Antibody variants against an ArsR family regulator

The target is a bacterial DNA-binding transcriptional regulator of the ArsR family.

Target sequence: MELLEYHAKALKELGHPARLAVYKRLSKAGYQGLPVGSLQKELGIPGSTLSHHLSALMAAGLVKQQRDGRTLFCIAQYDRFDALVAYLQDQCCADEQ

Starting antibody Fv, numbered sequentially along each chain: VH: QVQLQESGPGLVKPSETLSLTCTVSGFSLSNSHLHWVRQAPGKGLEWLGVITGRGSTGYNTPFTSRLTISVDTSKNQFSLKLSSVTAADTAVYYCARQGLVLNVHWGQGTLVTVSS VL: EIVLTQSPDFQSVTPKEKVTITCRASQSVPVLLHWYQQKPDQSPKLLIKHLDIRVSGIPSRFSGSGSGTDFTLTINSLEAEDAATYYCQQQYNNRVTFGQGTKLEIK

Every structure and binding outcome here comes from computation rather than experiment.

1. What does heavy V101A do in CDR-H3? The variant is predicted to bind far more tightly and becomes the parent sequence. Alanine keeps valine's backbone hydrogen bond to target D82 and its contact with A86, while heavy L100 takes over against target V85. Light V31 reaches target A83, and light N94 bonds to the backbone of target Y78. The smaller side chain may let the surrounding loops settle closer.

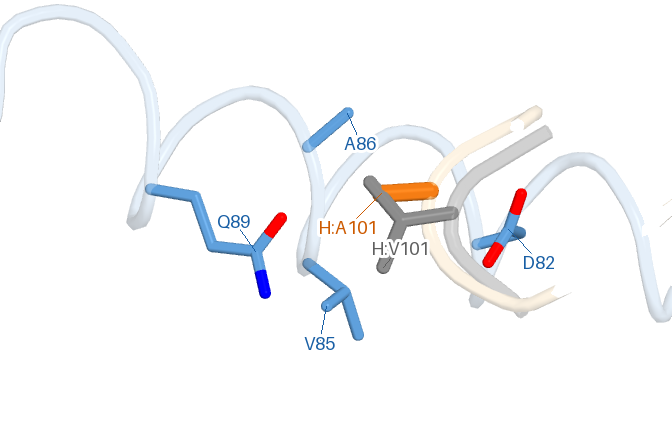
Heavy V101A is shown with the old side chain gray, the new one orange and target D82, V85, A86 and Q89 blue. Here and below, any dashes link polar atoms that lie close in one sampled model; the discussion ignores those that don't recur across predictions.

2. How do light L32P, L51F, Q91L and N94S fare together? They rank far lower and are dropped. In the parent sequence, these positions span all three light CDRs and meet target L3, Y31, D79, R80 and the backbone of A76 and Y78. The variant cannot be placed reliably on the target, so its contacts are unknown and no single mutation can be blamed.

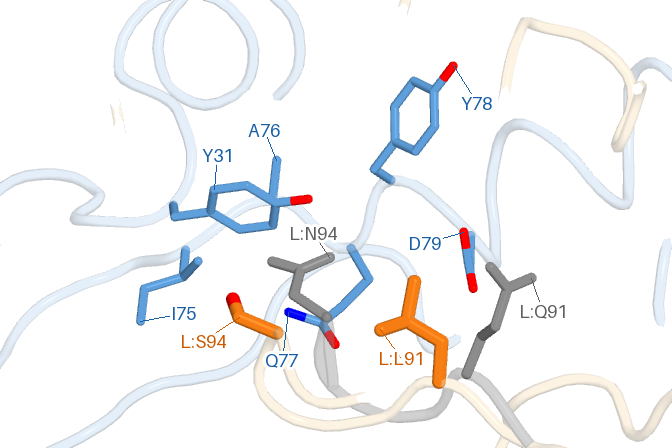
Light N94S and Q91L are shown with target Y31 and I75 through D79.

3. What follows from heavy T52V in CDR-H2? Predicted binding is much weaker, so threonine stays. Both side chains lie against target Y31, and the contacts do not explain the drop. Valine has a methyl where threonine has a hydroxyl, which suggests that polarity matters here.

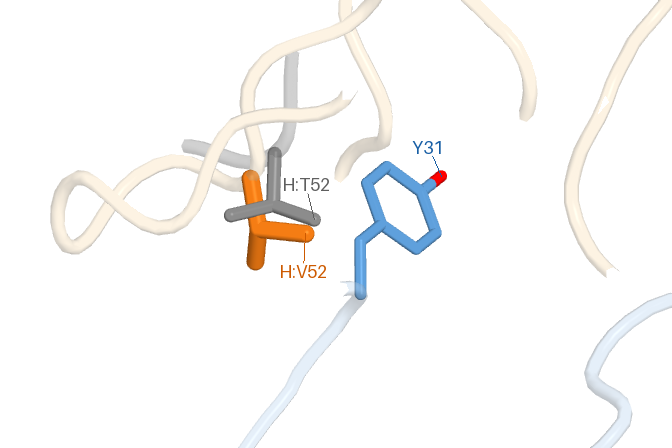
Heavy T52V is shown with target Y31.

4. Where does heavy A101T place the design? It ranks lower, and alanine is kept. Threonine holds on to target D82 and A86 and adds V85, but light N94 loses its bond to the backbone of target Y78. This resembles the starting valine, so a branched side chain may fit less well in this parent sequence.

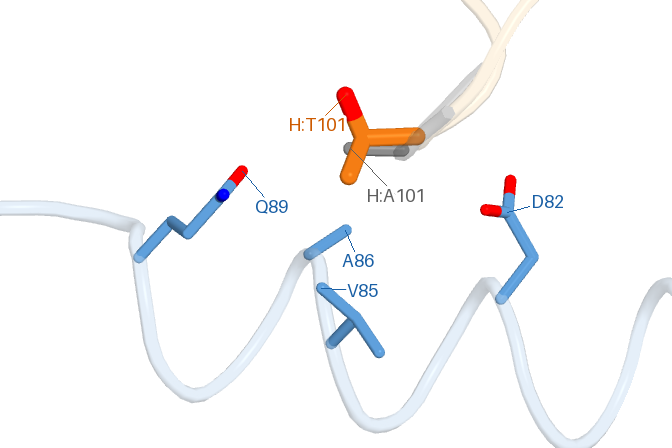
Heavy A101T is shown with target D82, V85, A86 and Q89.

5. What about heavy L102H, next along CDR-H3? It is predicted to bind more tightly and is carried forward. Leucine's backbone bond to target D82 gives way to a histidine hydrogen bond with D79. Light H34 and H50 also bond to that aspartate, while heavy Q98 and light L32 let go of it. Histidines gathered around the carboxylate plausibly account for the gain.

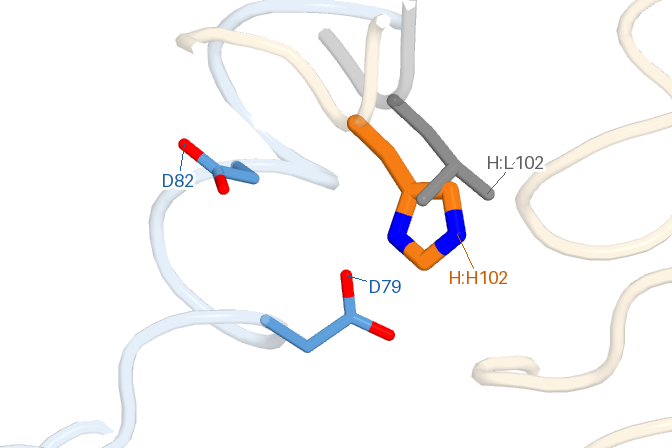
Heavy L102H is shown with target D79 and D82.

6. What comes of combining heavy G58L and A101V with light P30E and D52R? The set ranks higher and becomes the parent sequence. Heavy L58 in CDR-H2 rests against target Y31 and light R52 in CDR-L2 against target L3, where their predecessors only grazed. Light E30 in CDR-L1 adds a hydrogen bond to target Y6. Heavy V101 still meets target V85 and A86 but lacks alanine's backbone bond to D82. The credit belongs to the set, and valine may only be tolerated.

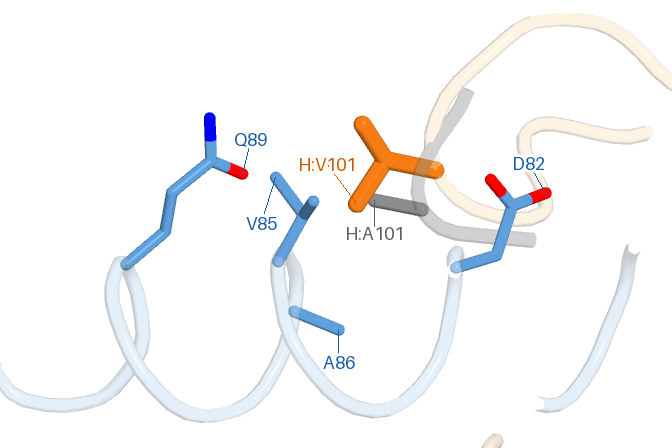
Heavy A101V is shown with target D82, V85, A86 and Q89.

7. How does the design respond to heavy V101G and H102L with light E30G and I53L? It is predicted to bind more weakly, and the parent sequence stands. The glycines give up side-chain contact with target V85 and A86 and nearly all contact with Y6. Target D79 loses its histidine partners and regains heavy Q98. Light L53, like isoleucine, meets target A86 and D90. This round cannot separate the losses.

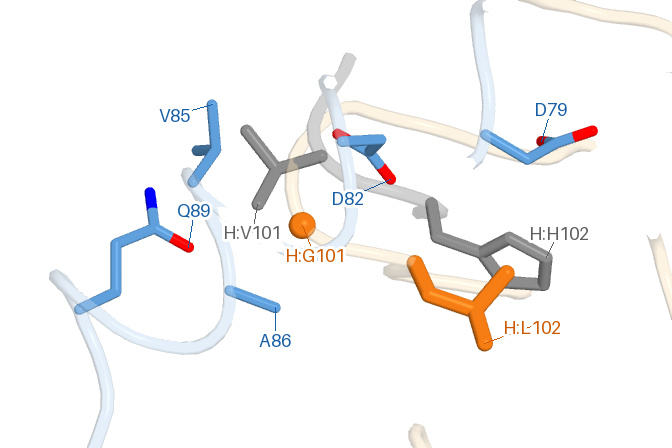
Heavy V101G and H102L are shown with target D79, D82, V85, A86 and Q89.

8. What if heavy H102L comes with light R52N, Q91N and N93G? The rank is about the same, and none is kept. The histidine bonds to target D79 vanish again, light N52 hardly reaches target L3, and light G93 leaves target K64. However, light N91 in CDR-L3 and heavy Q98 now bond to target D79, which may compensate.

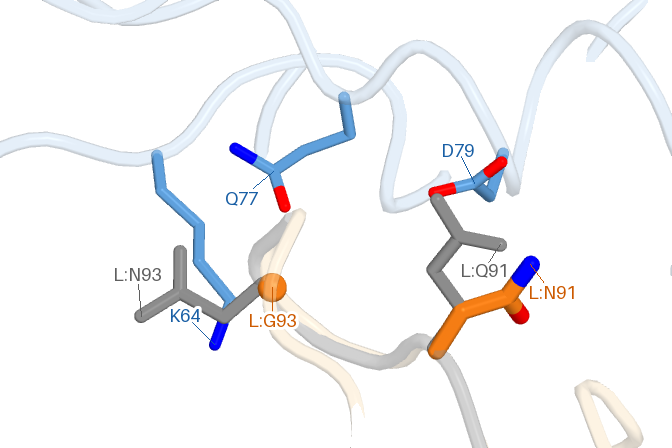
Light N93G and Q91N are shown with target K64, Q77 and D79.

9. What is the effect of light N94V in CDR-L3? It ranks far lower, so asparagine stays. Asparagine touches target Y31 and Y78 and bonds to the backbone of A76 and Y78, whereas valine retains only Y31. The bonds around target D79 also rearrange. The likely cause is that valine has no amide to pair with exposed backbone.

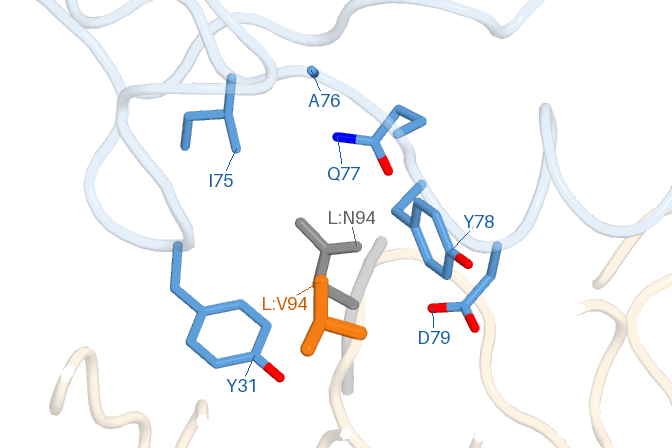
Light N94V is shown with target Y31 and I75 through D79.

10. How does heavy T57W fare in CDR-H2? Predicted binding is essentially unchanged, and threonine is retained. Threonine only brushes target Y31 and Q32. Tryptophan bonds to target Q32 through its own backbone, so the large ring appears to add little.

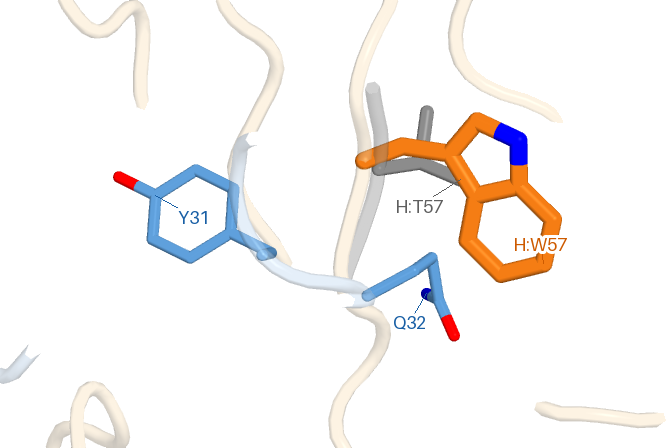
Heavy T57W is shown with target Y31 and Q32.

11. What happens with heavy T52D? It ranks about level with the parent sequence and is not adopted. Aspartate keeps the contact with target Y31, and heavy S56 also settles against that tyrosine. Set beside the valine of round 3, this suggests that the position needs a polar group more than threonine's particular shape.

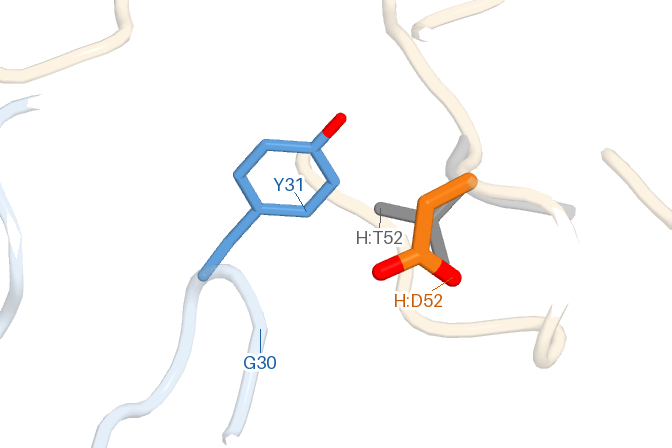
Heavy T52D is shown with target G30 and Y31.

12. Where does heavy H102K leave the design? Its rank hardly moves, and histidine stays. Lysine keeps the backbone bond to target D82 but makes no hydrogen bond to D79, although light H34 and H50 keep theirs. The direct bond therefore seems dispensable, perhaps because a positive charge suits this acidic patch.

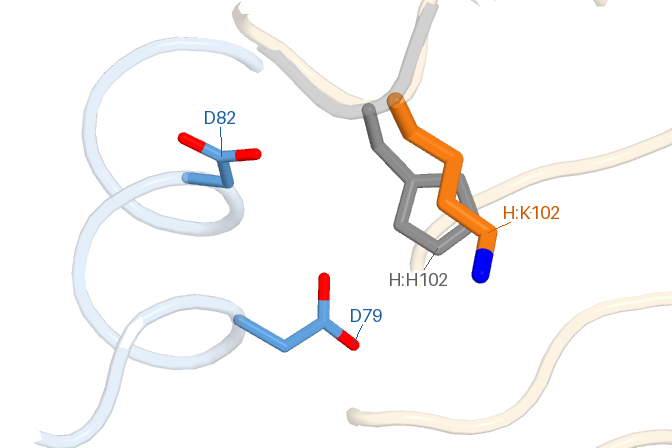
Heavy H102K is shown with target D79 and D82.

13. What does light N93Q do in CDR-L3? The variant is predicted to bind about as tightly, and the parent sequence is unchanged. The longer amide still touches target K64 but loses the bonds to Q77, and light Y92 also parts from target K64. These contacts apparently contribute little.

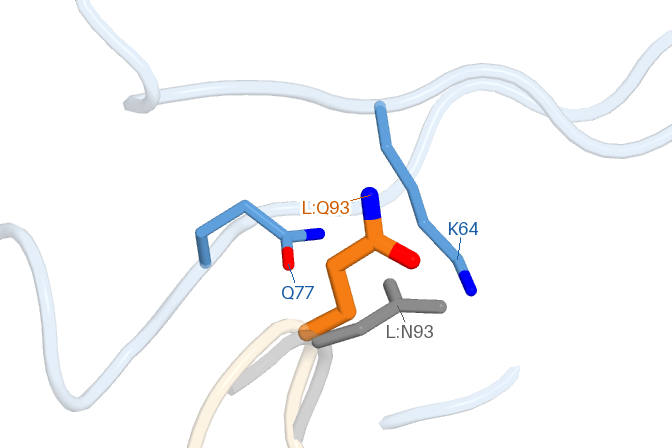
Light N93Q is shown with target K64 and Q77.

14. How does heavy L58M compare? It ranks about the same, so leucine remains. Either side chain lies against target Y31, which suggests that the ring accepts more than one shape of hydrophobic neighbor.

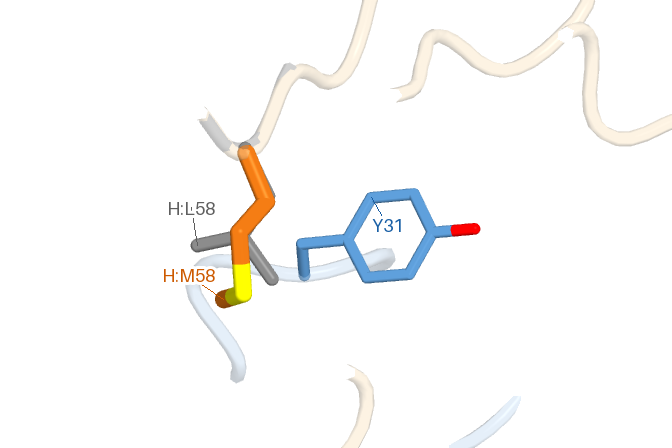
Heavy L58M is shown with target Y31.

15. What follows from heavy H33I in CDR-H1? It is predicted to bind far more weakly and is dropped. Histidine hydrogen-bonds to target Y31 and nestles against Y31 and Y78, while isoleucine scarcely reaches Y31. Target D79 loses its histidine bonds too. A flat, polar ring probably suits these tyrosines better than a branched aliphatic group.

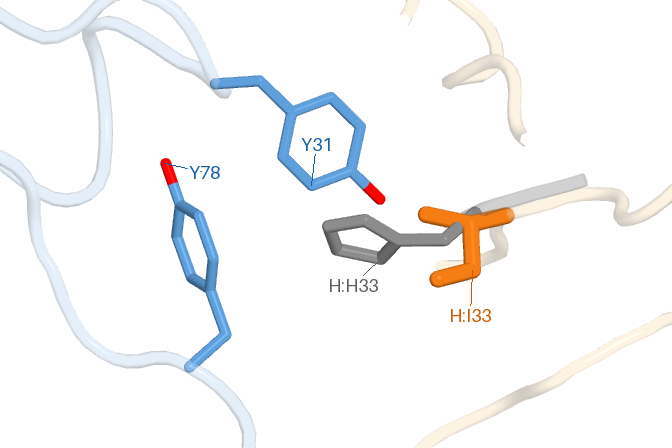
Heavy H33I is shown with target Y31 and Y78.

16. What comes of heavy V101G with light I53L, V55A and Q91N? The rank is about unchanged, and the parent sequence stands. Heavy G101 trades contact with target V85 and A86 for a backbone bond to D82. Light L53 keeps isoleucine's contacts, and light 55 has no lasting contact either way. As in round 8, light N91 and heavy Q98 replace the histidines as bonding partners of target D79, possibly an even exchange.

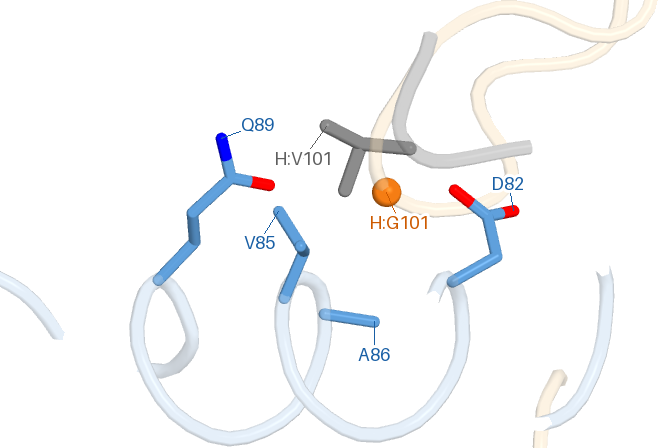
Heavy V101G is shown with target D82, V85, A86 and Q89.

The best design overall is that of round 6, which ranks far higher than the start. It carries heavy G58L and L102H and light P30E and D52R, with heavy 101 back at valine.

Its sequence is: VH: QVQLQESGPGLVKPSETLSLTCTVSGFSLSNSHLHWVRQAPGKGLEWLGVITGRGSTLYNTPFTSRLTISVDTSKNQFSLKLSSVTAADTAVYYCARQGLVHNVHWGQGTLVTVSS VL: EIVLTQSPDFQSVTPKEKVTITCRASQSVEVLLHWYQQKPDQSPKLLIKHLRIRVSGIPSRFSGSGSGTDFTLTINSLEAEDAATYYCQQQYNNRVTFGQGTKLEIK

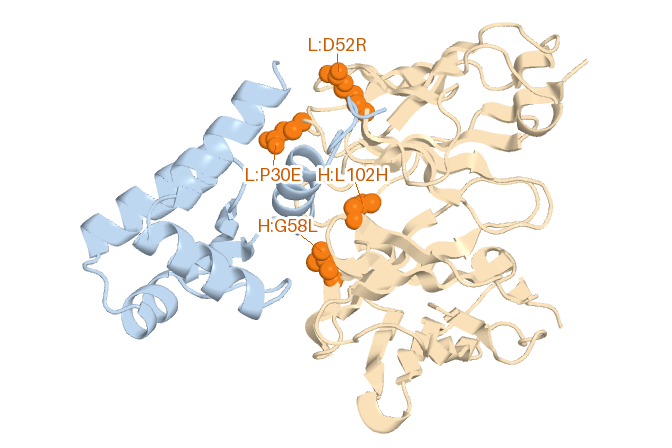
The whole final complex is shown with the target pale blue, the binder pale orange and the side chains that differ from the start as orange spheres.

What does this target want from a binder? The predictions favor polar side chains around target Y31 and Y78: histidine at heavy 33, threonine or aspartate at heavy 52, and asparagine at light 94 to bond with the target backbone. At target D79 they favor hydrogen-bond donors, namely light H34 and H50 supported by histidine or lysine at heavy 102. Light N91 may offer an alternative, though it appears only alongside other mutations.

Leucine or methionine suits heavy 58 beside target Y31, while light E30 and R52, facing target Y6 and L3, are favored only as part of a set. Heavy 57 and light 93 tolerate the replacements tried. At heavy 101, alanine outranks valine and threonine when changed alone, although the best design accommodates valine. Above all, the predictions favor avoiding branched hydrophobic replacements at heavy 33, heavy 52 and light 94, each of which alone sharply weakens predicted binding.